A minibinder for the KEOPS Pcc1-like subunit

We start with an 89-residue minibinder that lays a helix, several strands and their loops against a helical face of its target, the Pcc1-like subunit of the KEOPS complex from Thermoprotei.

The starting design is: EEFEFEEEFEGFEEFEEEFEEEFEEEEAEQIAIFIVRVVRSLSPLPPGRQTIRLRFGNLEIEIVVTPLPDGRVRVVVRIRLRRARRLAQ

The target is: MGSTEAGSHLEITLELGDEAMARATYRALVAEAVPRLRGVRAYVDLQGRALKLRVEAPDLRALRAASNSLIKLTYLALKVLESLVRGVGGSS

Co-folded model of the target and the binder:
């Protein structure tokens, strides 16, 4: 029997300009790599400032939905972190 | 009742516009939990209380980050789902 459980996968590498932001993004996303339903899996790895995202899914539709979700969370994390870092100069 | 957002994207800022998805309340709650995790993952945090306001799809998000004396941080996330006025009437 061929690749009955493999399905599809996607891997994305993001080169981030700040090591602290890369580290924080990684730590936030690694909890999202907890196994999801029905063969959808997400993995996050950090190599220096390179954040690697990998998604595995049983079909292309599930792959697209899961990868979009992970990418959206990554983008949100970066927006939040940028706001925090840029706000250091001001006082609340 | 439904509302629509339509935007064009260009360049790298187009990345933000691709996330114009309409979120439901359950998703907003998960996003709030994730935001707390993001804030807690940054070390060291900037000093002083910070208020961050941003838009993410149909969500209006306010984040208040308050450093505490013992080195902990209090994070309050408020999310409101936005509906386009021209459709919600």
């Amino acid at each position: 029997m061929g690749s009955t459980e493999a399905g599809s996968h996607l891997e994305i590498t993001l080169e981030l300009g700040d090591e602290a932001m890369a580290r924080a993004t990684y730590r936030a996303l690694v909890a999202e790599a907890v196994p999801r339903l029905r063969g959808v899996r997400a993995y996050v790895d950090l190599q220096g400032r390179a954040l690697k995202l990998r998604v595995e899914a049983p079909d292309l539709r599930a792959l697209r939905a899961a990868s979009n979700s992970l990418i959206k969370l990554t983008y949100l994390a970066l927006k939040v972190l940028e706001s925090l870092v840029r706000g250091v100069g001001g006082s609340s | 009742e439904e509302f629509e957002f339509e935007e064009e994207f260009e360049g790298f800022e187009e990345f933000e516009e691709e996330f114009e998805e309409e979120f439901e309340e359950e998703e907003a709650e998960q996003i709030a939990i994730f935001i707390v995790r993001v804030v807690r993952s940054l070390s060291p945090l900037p000093p002083g209380r910070q208020t961050i306001r941003l838009r993410f799809g149909n969500l209006e998000i306010e984040i208040v980050v308050t450093p505490l004396p013992d080195g902990r941080v209090r994070v309050v996330v408020r999310i409101r789902l936005r509906r386009a006025r021209r459709l919600a009437q």

On the binder's helix, F34 and V38 cover a mostly nonpolar target patch around A28, L73, A77 and V80, while R37 pairs with target E32. Just past the helix, binder L42 meets target A24, L81 and L84. Binder F56 rests against target K72, Y75 and L76, and binder E21 forms a salt bridge with that same lysine. All structures and outcomes here are computed predictions, untested by experiment. Each design makes replacements in the parent, the best binder so far.

We begin with I35K/F56W, which comes out far behind in the prediction. Binder I35 and F56 both touch target L76 in the parent, but the variant cannot be placed reliably. A charge beside that leucine or an oversized ring could each be responsible.

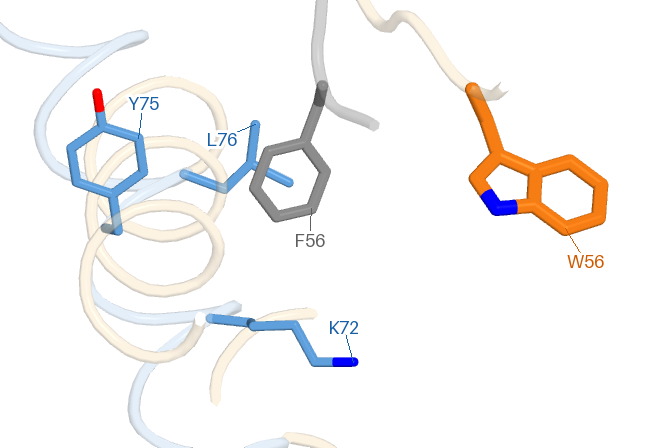
F56W on the parent's pose near target K72, Y75 and L76, with the old side chain gray, the new one orange and target residues blue. Dashes in these pictures mark polar contacts in a single prediction; the text counts only contacts that most of the models share.

F34H, on its own, gives a large predicted loss. The parent's phenylalanine nestles among target A28, L29, E32, L73, L76 and A77, and with histidine no dependable pose emerges. A smaller, more polar ring probably suits this greasy hollow poorly.

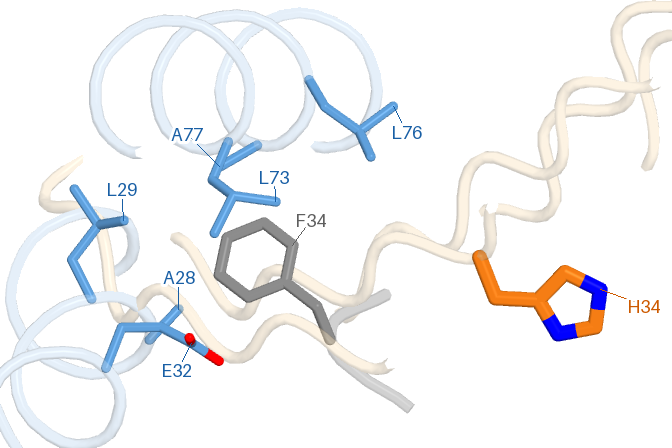
F34H on the parent's pose, among target A28, L29, E32, L73, L76 and A77.

Next, R37A/L42A/Q50Y ranks far lower, and its placement is uncertain. The alanines remove the side chains that pair with target E32 and cover target A24, L81 and L84. Tyrosine replaces a glutamine that hydrogen-bonds to the backbone of target G87. We cannot separate these costs.

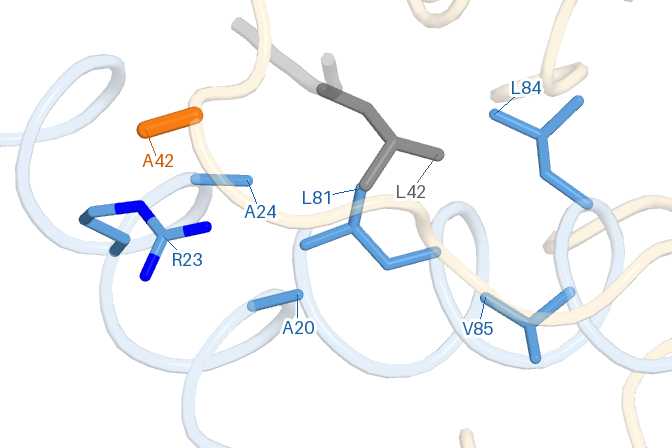
L42A on the parent's pose, with target A24, L81, L84 and their neighbours.

With E21F, predicted affinity rises. This loop position gives up its salt bridge to target K72 and instead lies against target I71, K72 and Y75. The binder shifts, so that its E22 makes a backbone hydrogen bond to K72 and its F23 touches that lysine, while its F56 lets go of it. Exposed salt bridges are often worth little, and burying nonpolar surface plausibly pays better here. This design becomes the parent.

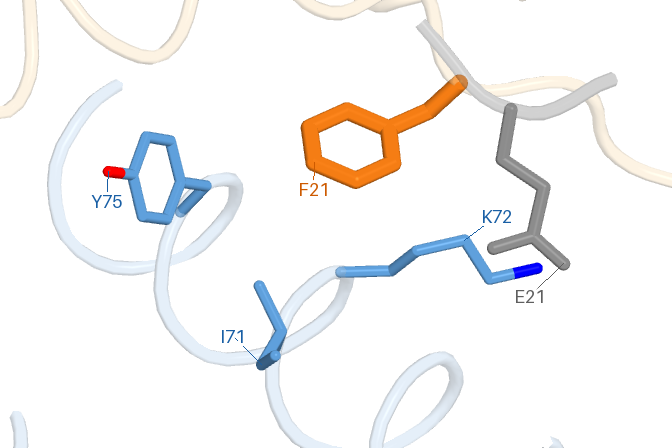
E21F beside target I71, K72 and Y75, with the old binder laid onto the new pose.

E16N leaves the prediction about level. In the parent's new pose, binder E16 forms a salt bridge from its loop to target K79, whereas asparagine only grazes target Y75 and K79. That charge pair seems dispensable, and the parent stays.

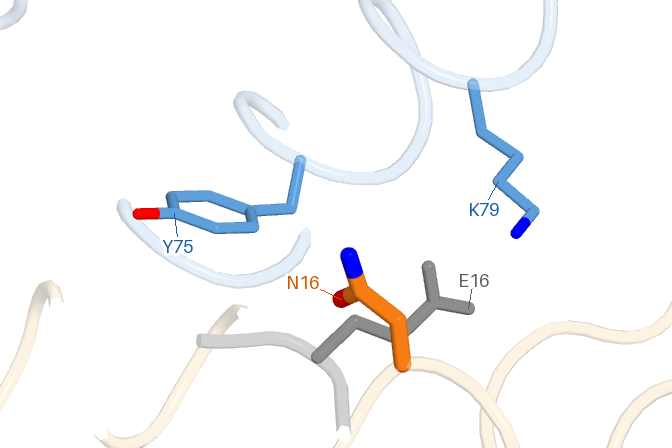
E16N beside target Y75 and K79.

F34R/L54P/F56I is expected to be a much weaker binder, and has no trustworthy pose. Arginine brings a charge to the hollow that binder F34 fills. Proline may disrupt the strand where binder L54 meets target K79 and V80, and isoleucine removes the ring lying on target Y75 and L76.

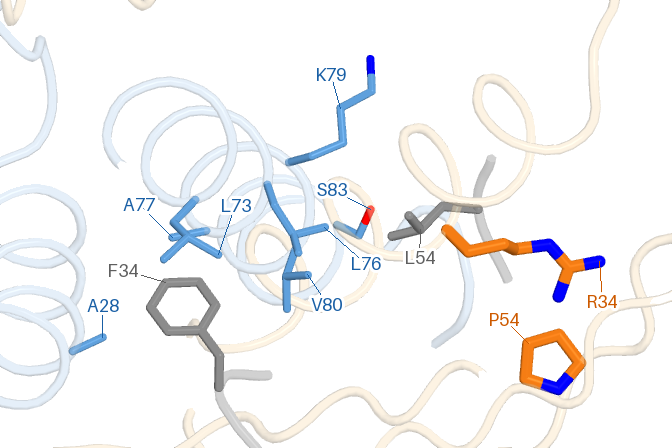
F34R and L54P on the parent's pose, near target A28, L73, L76, K79 and V80.

F15G/E16S/F34L comes out behind in the prediction. Binder positions 15 and 16 lose hold of target Y75 and K79, respectively. Leucine at 34 still reaches target A28, E32 and L73 but misses L29, L76 and A77. As the pose moves, binder I35 and L42 also lose contacts. Leucine may underfill the hollow, though the other replacements could contribute.

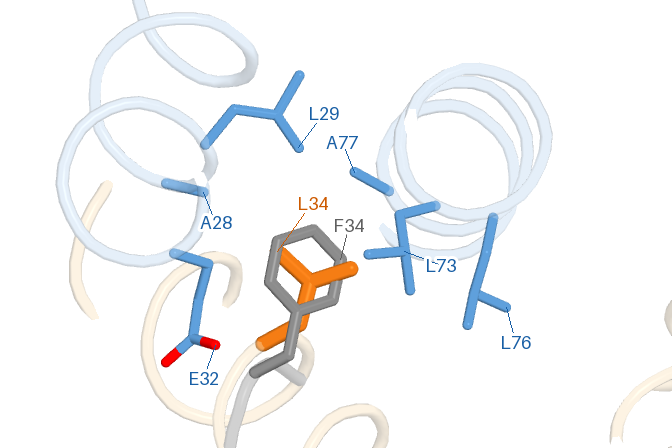
F34L among target A28, L29, E32, L73, L76 and A77.

For F21E/R37K/L81V, predicted affinity falls. Back as glutamate, binder position 21 only brushes target K72, and the shifted pose loses the backbone hydrogen bond from binder E22. The new lysine pairs with target E32, while the binder's own position 81 has no lasting target contact either way. Losing the ring at 21 is the likeliest cause, given E21F alone.

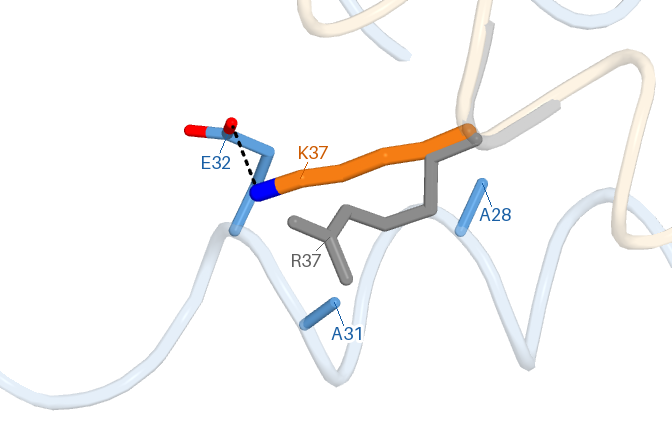
R37K beside target A28, A31 and E32.

F15Y/S41V/F56N brings a large predicted loss. Tyrosine at 15 leaves target Y75, and asparagine at 56 keeps Y75 but gives up target L76 and K79. Valine at 41 adds target R27 to its contact with A24. The binder moves, and its F34 and I35 also come off L76, so uncovering that leucine may be the main cost.

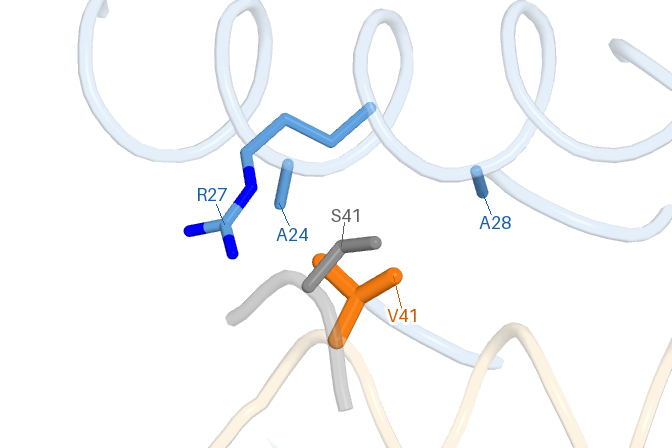
S41V beside target A24, R27 and A28.

F34A/Q50L ranks far below the parent, with no reliable placement. Binder Q50 by now only skims target L84, whereas binder F34 is well surrounded. Shrinking that ring to a methyl group is therefore the more likely explanation.

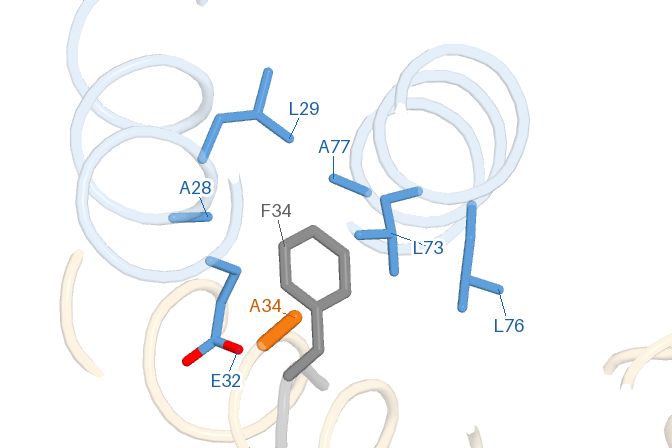
F34A on the parent's pose, among target A28, L29, E32, L73, L76 and A77.

With F23L/I35F, predicted affinity falls sharply. Binder position 23 loses target K72, while position 35 still touches target L76 and V80. The pose shifts, adding contacts around target V80 and L84, but binder F21 parts from target K72 and Y75, and binder E22 loses its hydrogen bond. Either a bulkier helix residue or a smaller loop residue might dislodge that loop.

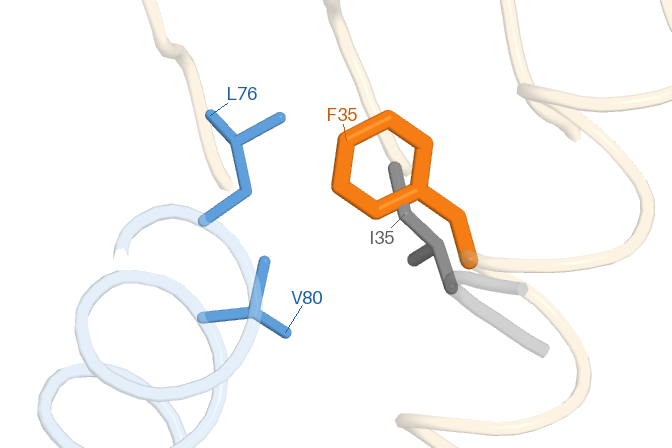
I35F against target L76 and V80.

F19M/I61T comes out ahead in the prediction. Methionine in the binder's loop reaches target Y75, where F19 has no steady contact in the parent. On a strand, threonine gives up the faint touch of I61 on target L76, and nearby binder L59 now settles against that leucine. Either replacement could account for the gain, and both pass into the new parent.

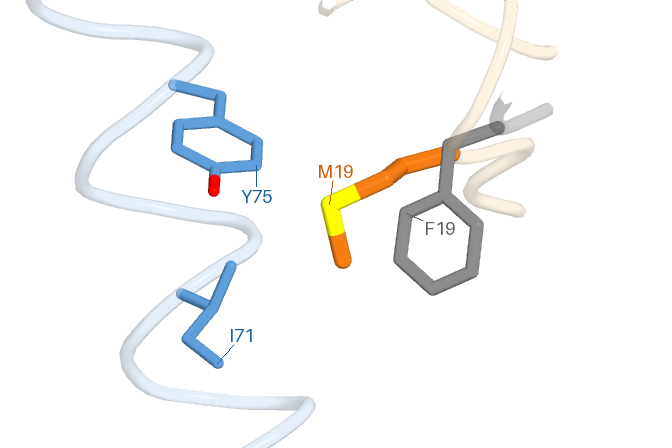
F19M near target I71 and Y75.

F15H/F21Y/F56E is expected to bind far more weakly. Binder position 15 loses target Y75, and position 21 loses target I71, K72 and Y75, even though tyrosine is aromatic. Glutamate at 56 keeps Y75 but loses target L76. All three replacements add polarity around one patch, which may favor water over contact.

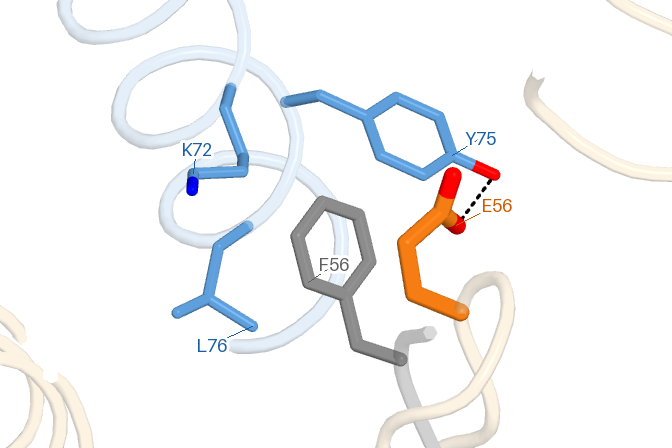
F56E beside target K72, Y75 and L76.

F56E alone also ranks far lower, so this replacement is enough for a large predicted loss. Glutamate touches target Y75 and K79 in place of Y75 and L76, and binder F34 slips off L76 too. The nearby lysine apparently cannot compensate for putting a carboxylate where a ring shields nonpolar surface.

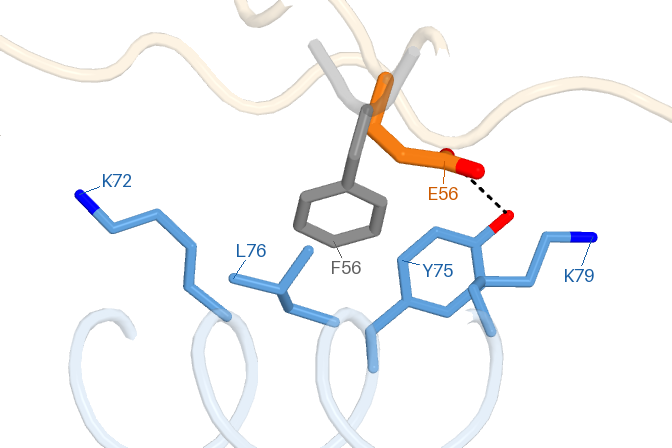
F56E beside target K72, Y75, L76 and K79.

R37F/L42A/S43H falls far behind in the prediction and cannot be positioned with confidence. In the parent, binder R37 pairs with target E32, binder L42 covers target A20, A24, L81 and L84, and binder S43 hardly reaches A20. Once again, removing the arginine and trimming the leucine together accompany a large loss, with neither isolated.

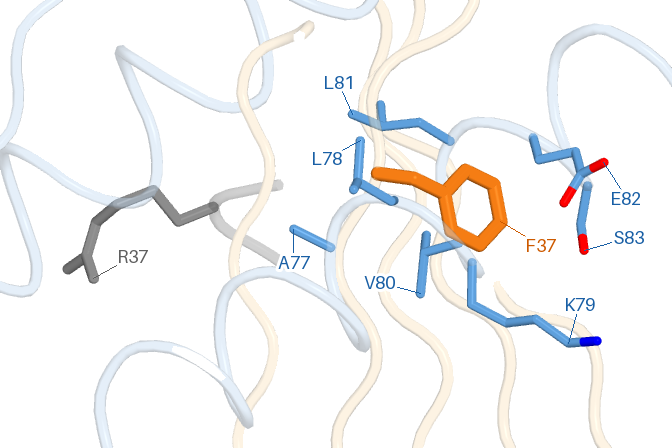
R37F on the parent's pose, with target residues A77 through S83 drawn.

L42F/V64I ranks about even with the parent and is not carried forward. The larger ring at 42 adds target M21 and V85 but gives up L84, while binder position 64 makes no steady target contact. Binder P46 takes over from V39 on target L84, and binder I33 reaches target E32. This looks like an even trade.

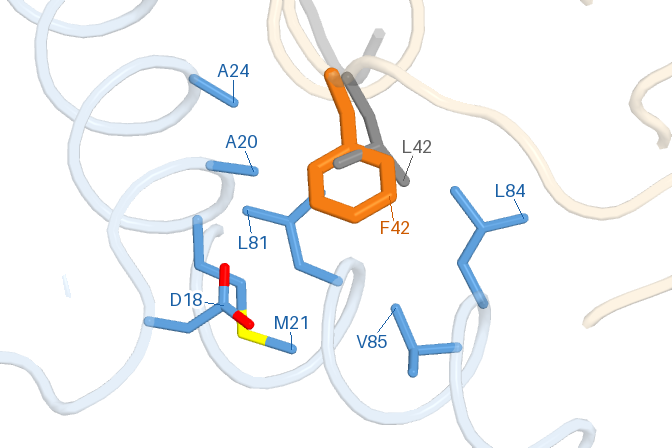
L42F among target A20, M21, A24, L81, L84 and V85.

F5S/M19F/L42F yields a predicted gain and becomes the parent. The ring at 42 again spans target A20, M21, A24, L81 and V85. Restoring binder F19 drops its contact with target Y75, and serine at 5 removes a glancing approach to target L10, E11 and I12. Since the same ring contacts appear in the previous, level design, the contacts do not explain this gain, and no single replacement earns the credit.

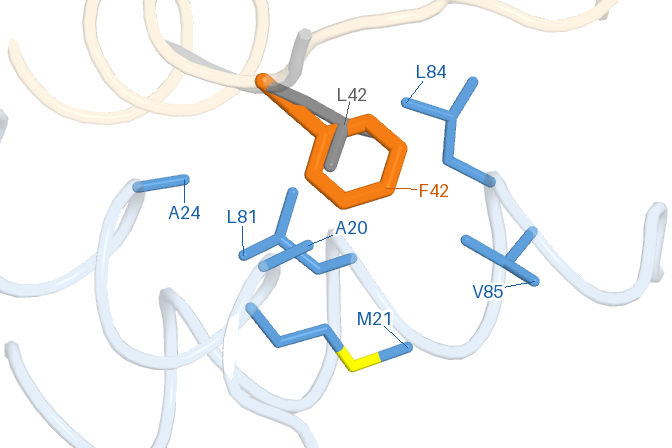
L42F against target A20, M21, A24, L81, L84 and V85.

That design is the best overall. It carries F5S/E21F/L42F/I61T, ranks far above the start, and has a confidently predicted interface.

Its sequence is: EEFESEEEFEGFEEFEEEFEFEFEEEEAEQIAIFIVRVVRSFSPLPPGRQTIRLRFGNLETEIVVTPLPDGRVRVVVRIRLRRARRLAQ

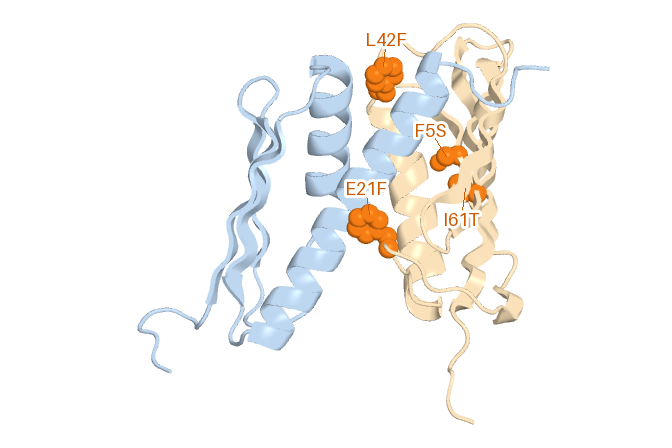
The whole final complex, with the target pale blue, the binder pale orange and side chains that differ from the start as orange spheres.

So what does this target want? The predictions favor broad nonpolar coverage of its helices, with the clearest evidence for phenylalanine at three binder positions. F34 fills the hollow by target A28, L29, L73 and A77, F56 covers target Y75 and L76, and F21 lies on target I71, K72 and Y75. Binder position 42 accepts leucine or phenylalanine against target A24 and L81. Aliphatic side chains at binder 35, 38, 52, 54, 59 and 63 complete the surface over target L76, V80 and L84, although none is tested alone. Arginine at binder 37 offers a partner for target E32, but its separate worth is unknown.

The predictions disfavor polar side chains at binder 34 and 56, and every design that changes either ring ranks lower. On the less direct evidence of combined replacements, they also argue against lysine or phenylalanine at 35, proline at 54, and alanine at 42 together with loss of R37. Salt bridges to the target's lysines seem to matter less: the one from binder E16 can go with little predicted change, and the one from binder E21 is better traded for a nonpolar ring.